The binder covered a largely helical surface of a DinB family protein from Cytophagaceae, where a strip of hydrophobic and aromatic side chains ran between charged patches. The binder itself was a three-helix minibinder of 69 residues. All structures and binding outcomes here were predictions, with no measured affinities behind them.

Target sequence: MSLLKELIALYDRDLKALRNEIESYPDDASVWKKAEGINNPGGNVFLHLMGNLNTFFGAVYANTGYVRDRPLEFSASGISRAKLLAMLDEIHPIVLQVLRDFPAEKLGEIYPIKIFDEEKTVSYIFIHLETHLAYHLGQMNYHRRILS

Starting binder: MDEEIKEVLEEFANEVFKKDGKLPPEEFVDIGVDYLRKALEGDDEALFEFAKKLDKIFEKHGIDIYKYI

Each trial was built on and compared with the reference, the best design up to that point.

## Trial 1: positions 50 and 68

In the binder's third helix, Phe50, which lay against target Ala134 and Tyr135, was changed to Thr. Tyr68, in the binder's tail and grazing target Ile115, became His. Predicted affinity fell. His68 remained peripheral and Thr50 held no lasting contact, so the missing ring at 50 was the likelier cause.

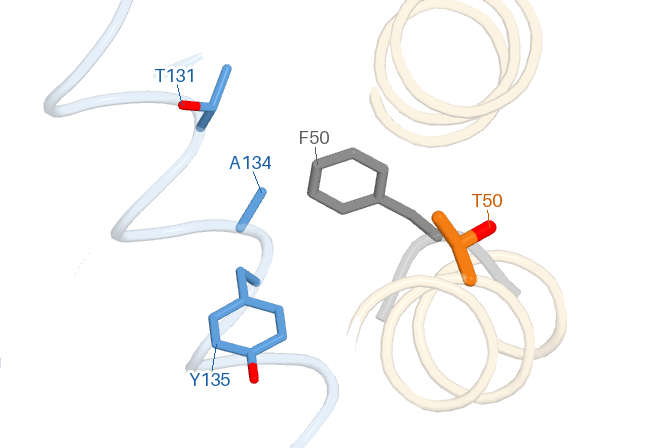
Phe50 to Thr beside target Thr131, Ala134 and Tyr135, with the old side chain gray, the new one orange and target residues blue. Here and below, any dashes link polar atoms that lie close in one sampled model; some don't hold up in repeat predictions, and the text doesn't count them.

## Trial 2: positions 8 and 58

Val8 to Phe altered a first-helix contact with target Tyr124 and Ile127, and Phe58 to Val a third-helix contact with target Tyr135. The modelled interaction got weaker. Phe8 met target Leu3, Ser123 and Ile127 but left Tyr124, while Val58 hardly reached Tyr135. Poorer packing on either tyrosine may have been responsible.

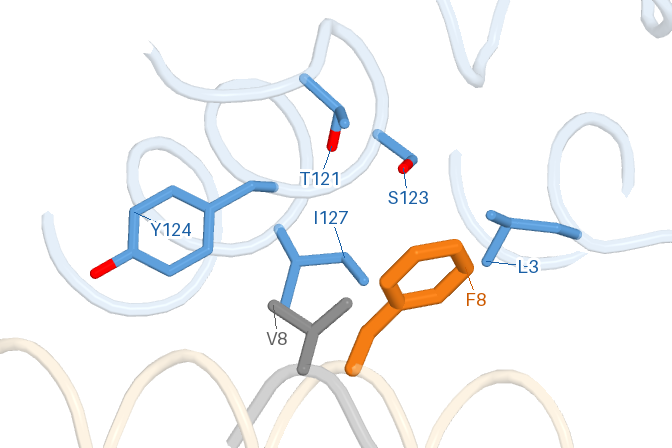
Val8 to Phe with target Leu3, Ser123, Tyr124 and Ile127.

## Trial 3: positions 19 and 36

Loop residue Lys19, salt-bridged to target Asp117, was changed to Arg, and second-helix Leu36, resting on target Leu10, to His. Predicted affinity decreased. Both contacts survived, and His36 added a hydrogen bond to target Thr131, whose backbone lost one from binder Tyr66. Burying a polar ring perhaps cost more than it returned.

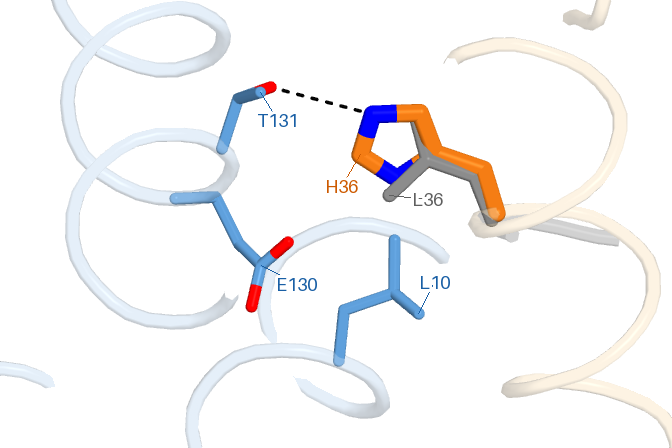
Leu36 to His with target Leu10, Glu130 and Thr131.

## Trial 4: positions 12 and 69

First-helix Phe12, against target Tyr124 and His128, was changed to Ile. Terminal Ile69, against target Phe56, His128 and His132, became Leu. Predicted affinity rose, and both changes entered the reference. Ile12 kept the same partners, while Leu69 exchanged target His128 for Leu129 and retained backbone hydrogen bonds to target Asn52 and Arg68. Binder Ile65 and Tyr68 also gained contacts, suggesting a better-seated tail.

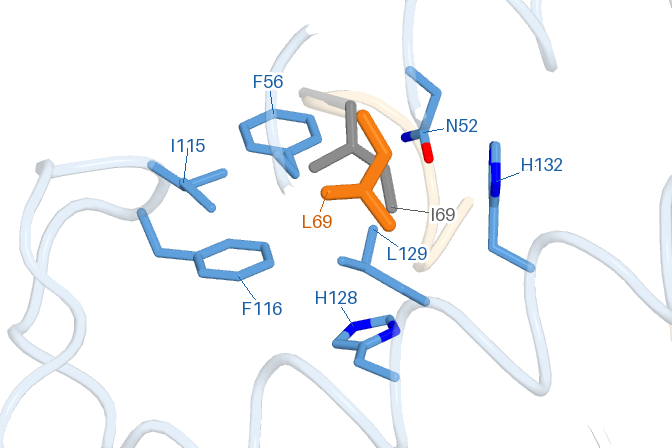
Ile69 to Leu with target Phe56, His128, Leu129 and His132.

## Trial 5: positions 12 and 69

Ile12, on target Tyr124 and His128, was changed to Leu, and Leu69, on target Phe56, Leu129 and His132, back to Ile. The result was a predicted loss. Leu12 touched the same residues, but Ile69 gave up target Leu129 for Phe116 and His128. Leucine's branching may have suited that site better, although neither change was tested alone.

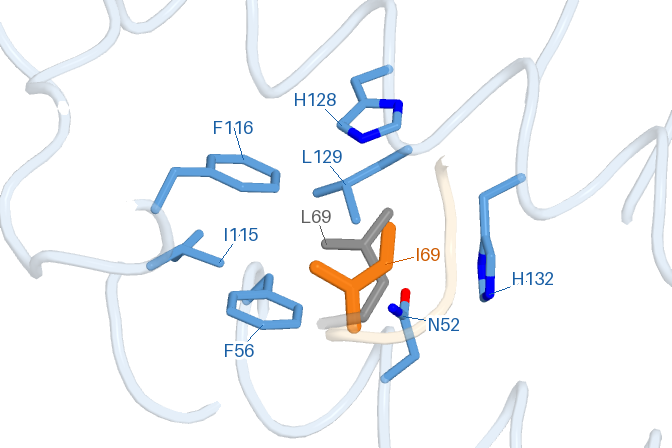
Leu69 to Ile with target Phe56, Phe116, His128 and Leu129.

## Trial 6: positions 11 and 69

Glu11 to Pro replaced a first-helix neighbour of target Tyr124, and Leu69 to Tyr the side chain among target Phe56, Leu129 and His132. Predicted affinity fell sharply, and the binder could not be placed reliably. Proline may have disrupted the helix, or tyrosine may have been too bulky.

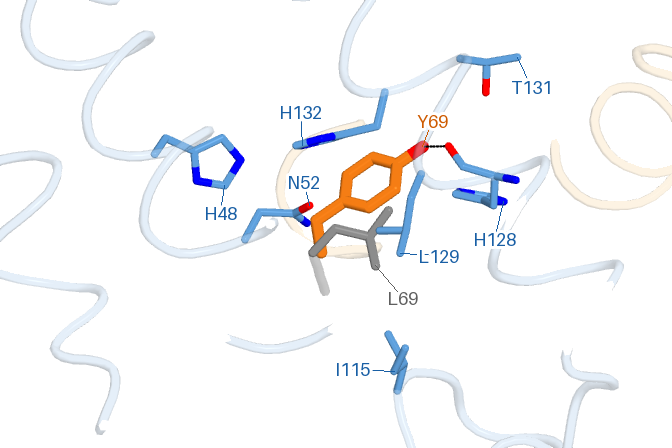
Leu69 to Tyr with target His48, Asn52, Leu129 and His132.

## Trial 7: positions 45 and 50

In the third helix, Glu45, paired with target Arg145, was changed to Trp, and Phe50, on target Ala134 and Tyr135, to Ile. This was predicted to be severely damaging. No trustworthy complex emerged, so blaming the removed charge or ring remained conjecture.

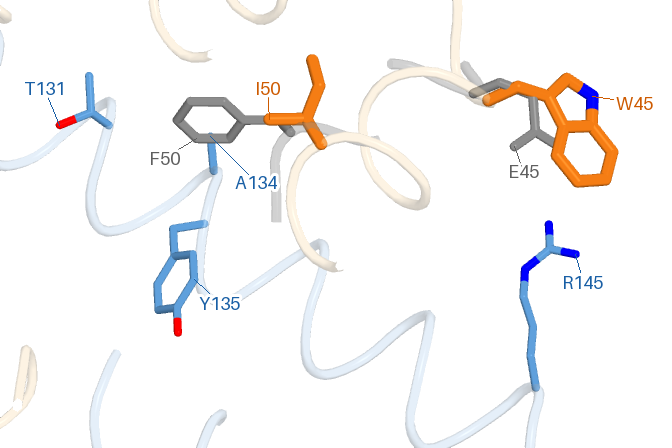
Phe50 to Ile and Glu45 to Trp with target Ala134, Tyr135 and Arg145.

## Trial 8: positions 35 and 54

Second-helix Tyr35, which hydrogen-bonded to target Asp14 and touched Ala134, was changed to Phe. Third-helix Leu54, on target Tyr135, became Val. The modelled interaction got much weaker. Both residues kept their packing partners, but the bond to Asp14 vanished with the hydroxyl. An unpartnered carboxylate was a plausible cause, though the shorter valine could have contributed.

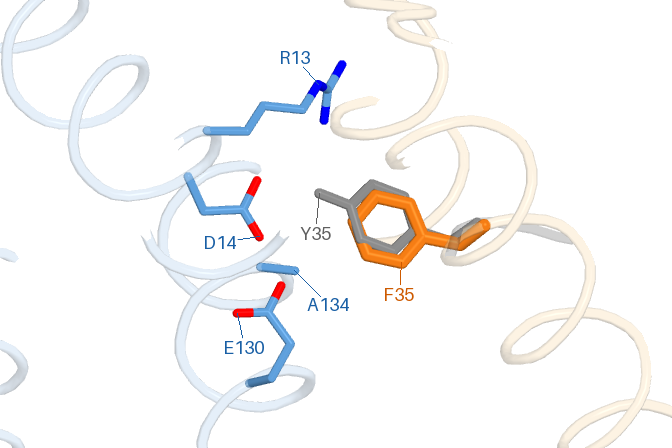
Tyr35 to Phe with target Arg13, Asp14 and Ala134.

## Trial 9: positions 8 and 11

Val8 to Phe and Glu11 to Gln replaced two neighbours of target Tyr124, the valine also touching Ile127. A large predicted loss followed, leaving the binder's position uncertain. Phe8 had now appeared in two weaker designs, hinting that a large ring fitted poorly there.

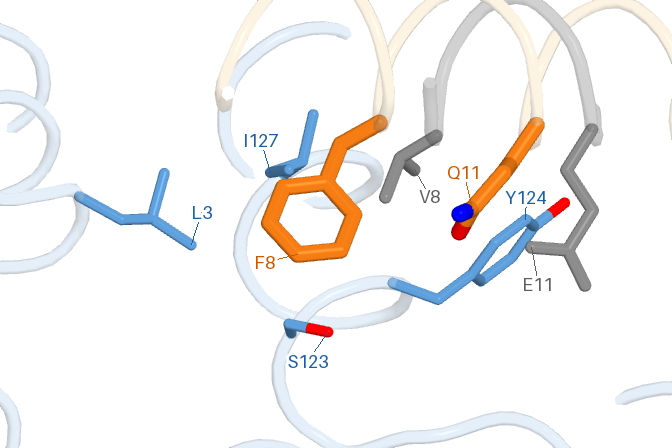
Val8 to Phe and Glu11 to Gln with target Leu3, Tyr124 and Ile127.

## Trial 10: positions 40 and 69

Second-helix Leu40, on target Leu10, was changed to Val, and Leu69, on target Phe56, Leu129 and His132, to Lys. Predicted affinity decreased greatly. There was no dependable arrangement to inspect, but a charge would probably be costly in the partly hydrophobic site that had held Leu69.

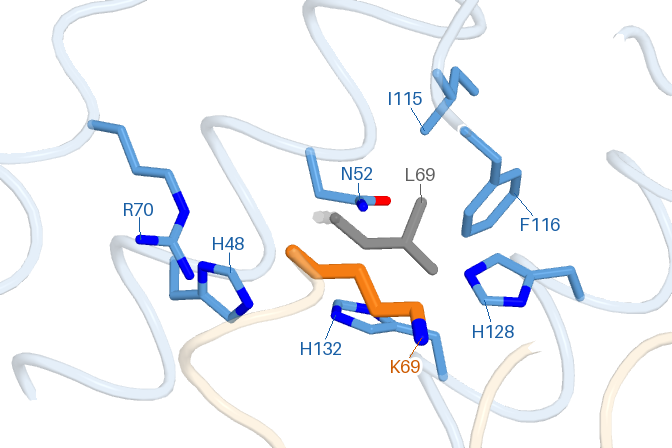
Leu69 to Lys with target Asn52, Phe116, His128 and His132.

## Trial 11: positions 50 and 68

Phe50, against target Ala134 and Tyr135, was changed to Tyr, and Tyr68, by now against target Phe116, to Lys. Predicted affinity increased, making this the reference. Tyr50 preserved the ring's contacts, while Lys68 lay along target Ile115 and Phe116 and formed a salt bridge with Asp117. Lysine's hydrocarbon stem and charged tip seemed to match that loop, though the gain belonged to the pair.

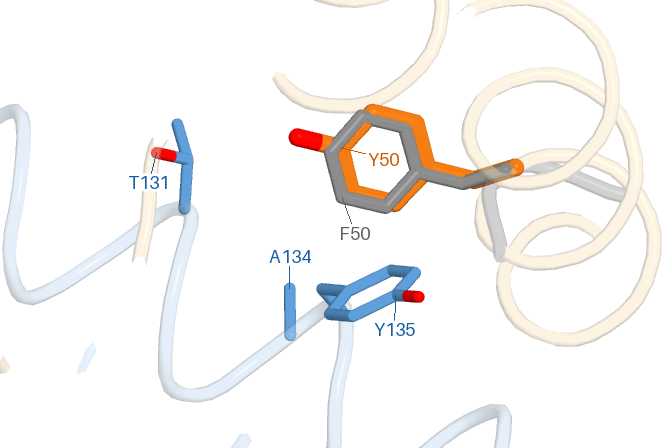
Phe50 to Tyr with target Thr131, Ala134 and Tyr135.

## Trial 12: positions 42 and 65

Gly42 to Glu altered a loop residue that skimmed target Arg13, and Ile65 to Leu a tail residue on target His128. The modelled interaction became far weaker. Their own contacts stayed the same and offered no explanation. Elsewhere, binder Ala39 and Leu40 lost some packing, so the adjoining loop may have needed glycine's flexibility.

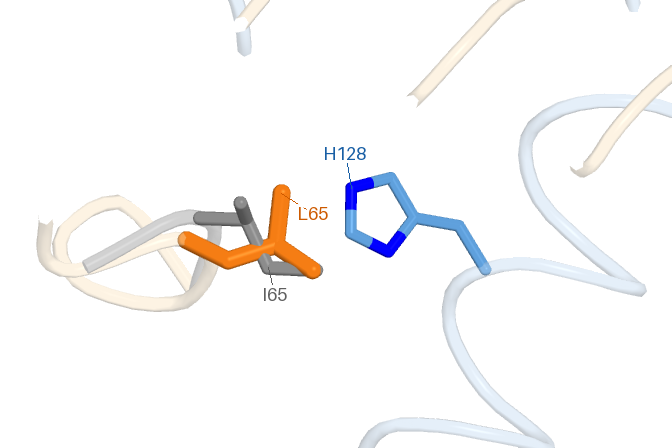
Ile65 to Leu with target His128.

## Trial 13: positions 8 and 51

Val8, on target Tyr124 and Ile127, was changed to Ala, and third-helix Ala51, facing target Gly138, to Val. Predicted affinity fell steeply. Ala8 retained only Ile127. Val51 added target Tyr135, but binder Phe48 and Tyr50 each lost a contact. Too little bulk at 8, or crowding at 51, could have accounted for this.

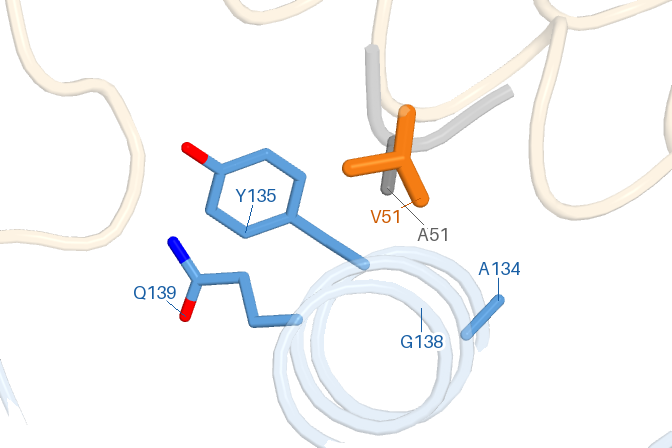
Ala51 to Val with target Tyr135 and Gly138.

## Trial 14: positions 36 and 47

Leu36, touching target Leu10, was changed to Phe, and third-helix Leu47, touching target Ala134, Leu137 and Gly138, to Ala. The pair was predicted to be advantageous and was carried forward. Phe36 spanned target Leu10, Ile127, Glu130 and Thr131, while Ala47 kept only Leu137. The ring's reach across two target helices probably outweighed the packing given up.

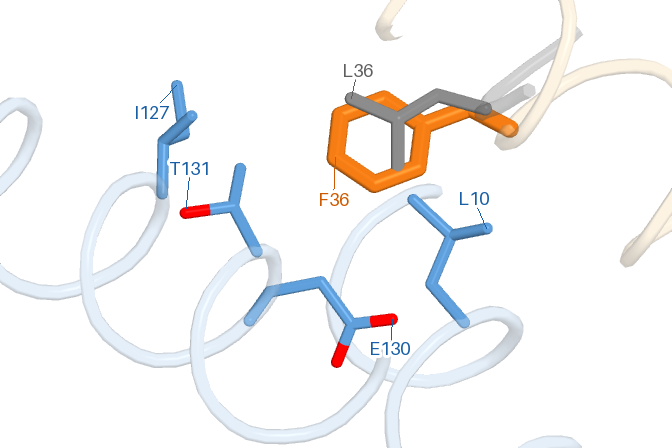
Leu36 to Phe with target Leu10, Ile127, Glu130 and Thr131.

## Trial 15: positions 35 and 69

Tyr35, in contact with target Asp14 and Ala134, was changed to Asn, and Leu69, on target Phe56, Leu129 and His132, to Gln. Predicted affinity decreased. Asn35 fell short of Asp14. Gln69 moved to target Phe116 and His128, hydrogen-bonding to the latter, which apparently did not make up for the lost contacts.

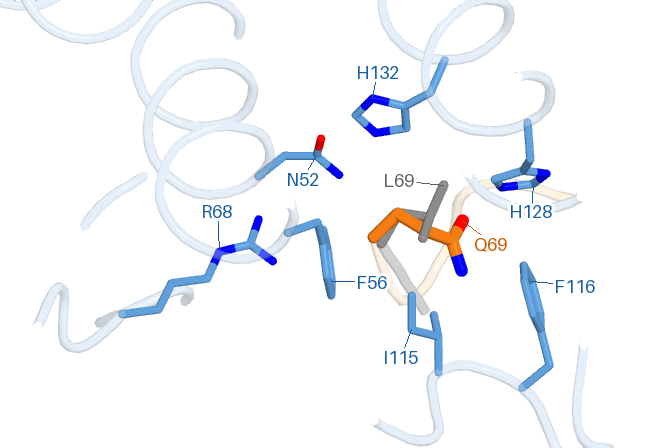
Leu69 to Gln with target Phe56, Phe116, His128 and His132.

## Trial 16: positions 2 and 48

Near the binder's start, Asp2, beside target Leu3 and the like-charged Glu6, was changed to Ser. Third-helix Phe48, on target Asn141, Tyr142 and Arg145, became Glu. The changes were predicted to be tolerated, with no clear gain, and the reference stood. Ser2 hydrogen-bonded to Glu6, while Glu48 formed a salt bridge with Arg145 as binder Glu45 lost its own. New polar contacts seemingly balanced those given up, including the packing on Tyr142.

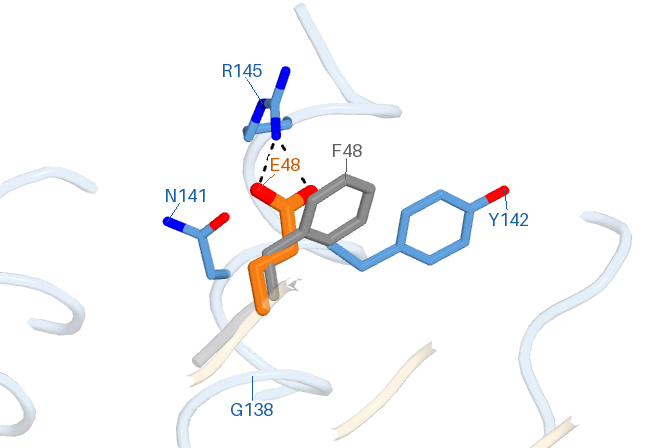
Phe48 to Glu with target Asn141, Tyr142 and Arg145.

## Trial 17: positions 51 and 69

Ala51, against target Tyr135 and Gly138, was changed to Asp, and Leu69, against target Phe56, Leu129 and His132, to Pro. The predicted loss was large, with no credible placement of the binder. Aspartate may have forced a charge into a tight space, and proline may have distorted the tail.

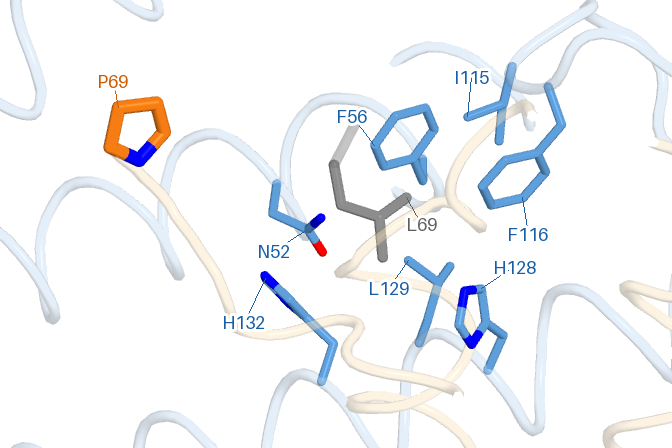
Leu69 to Pro, overlaid on the reference's pose, with target Phe56, Leu129 and His132.

## Trial 18: positions 9 and 36

First-helix Leu9, on target Ile127, was changed to Ile, and Phe36, across target Leu10, Ile127, Glu130 and Thr131, to His. The modelled interaction weakened. Ile9 made no consistent contact and His36 touched only Leu10. As in trial 3, histidine seemed a poor substitute for a hydrophobic side chain.

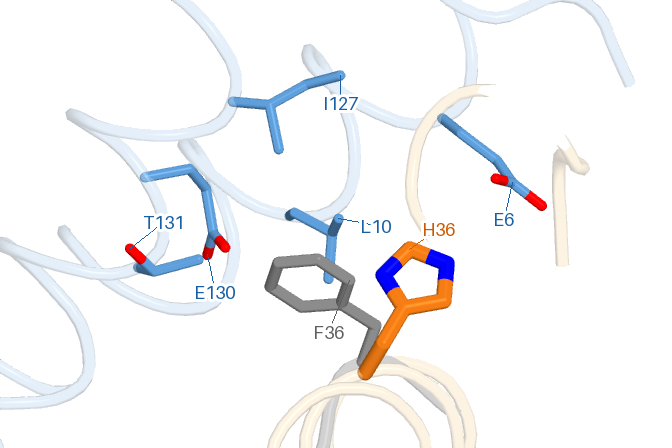
Phe36 to His with target Leu10, Ile127, Glu130 and Thr131.

## The resulting design

The best design came from trial 14, with predicted affinity far above that of the start. It carried Phe12 to Ile, Leu36 to Phe, Leu47 to Ala, Phe50 to Tyr, Tyr68 to Lys and Ile69 to Leu.

Final binder: MDEEIKEVLEEIANEVFKKDGKLPPEEFVDIGVDYFRKALEGDDEAAFEYAKKLDKIFEKHGIDIYKKL

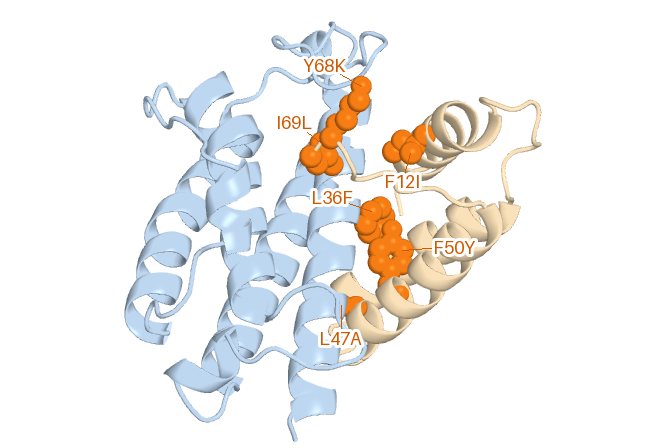
The final complex, with the target pale blue, the binder pale orange and side chains that differ from the start as orange spheres.

## What the predictions favored

Because changes came in pairs, preferences at single positions were inferences. At the centre of the interface, the predictions favored three binder rings: Tyr35 with its hydroxyl on target Asp14, Phe36 between target Leu10 and Ile127, and Tyr or Phe at 50 against target Ala134 and Tyr135. Binder Leu54, Asp55, Phe58 and Tyr66 also gathered around that tyrosine.

In the binder's tail, they favored Leu69 against target Phe56, Leu129 and His132, and Lys68 beside target Asp117. Modest aliphatic side chains suited binder positions 8 and 12, and alanine suited 51, opposite target Gly138. Binder positions 2 and 48 appeared more permissive, and 47 accepted alanine.

The binder changes to avoid, judging by the predicted losses, were removing the hydroxyl at 35 or the ring at 50, placing histidine at 36, resizing Val8, enlarging Gly42 or Ala51, putting proline in the first helix, and giving position 69 a polar, charged, aromatic or proline residue.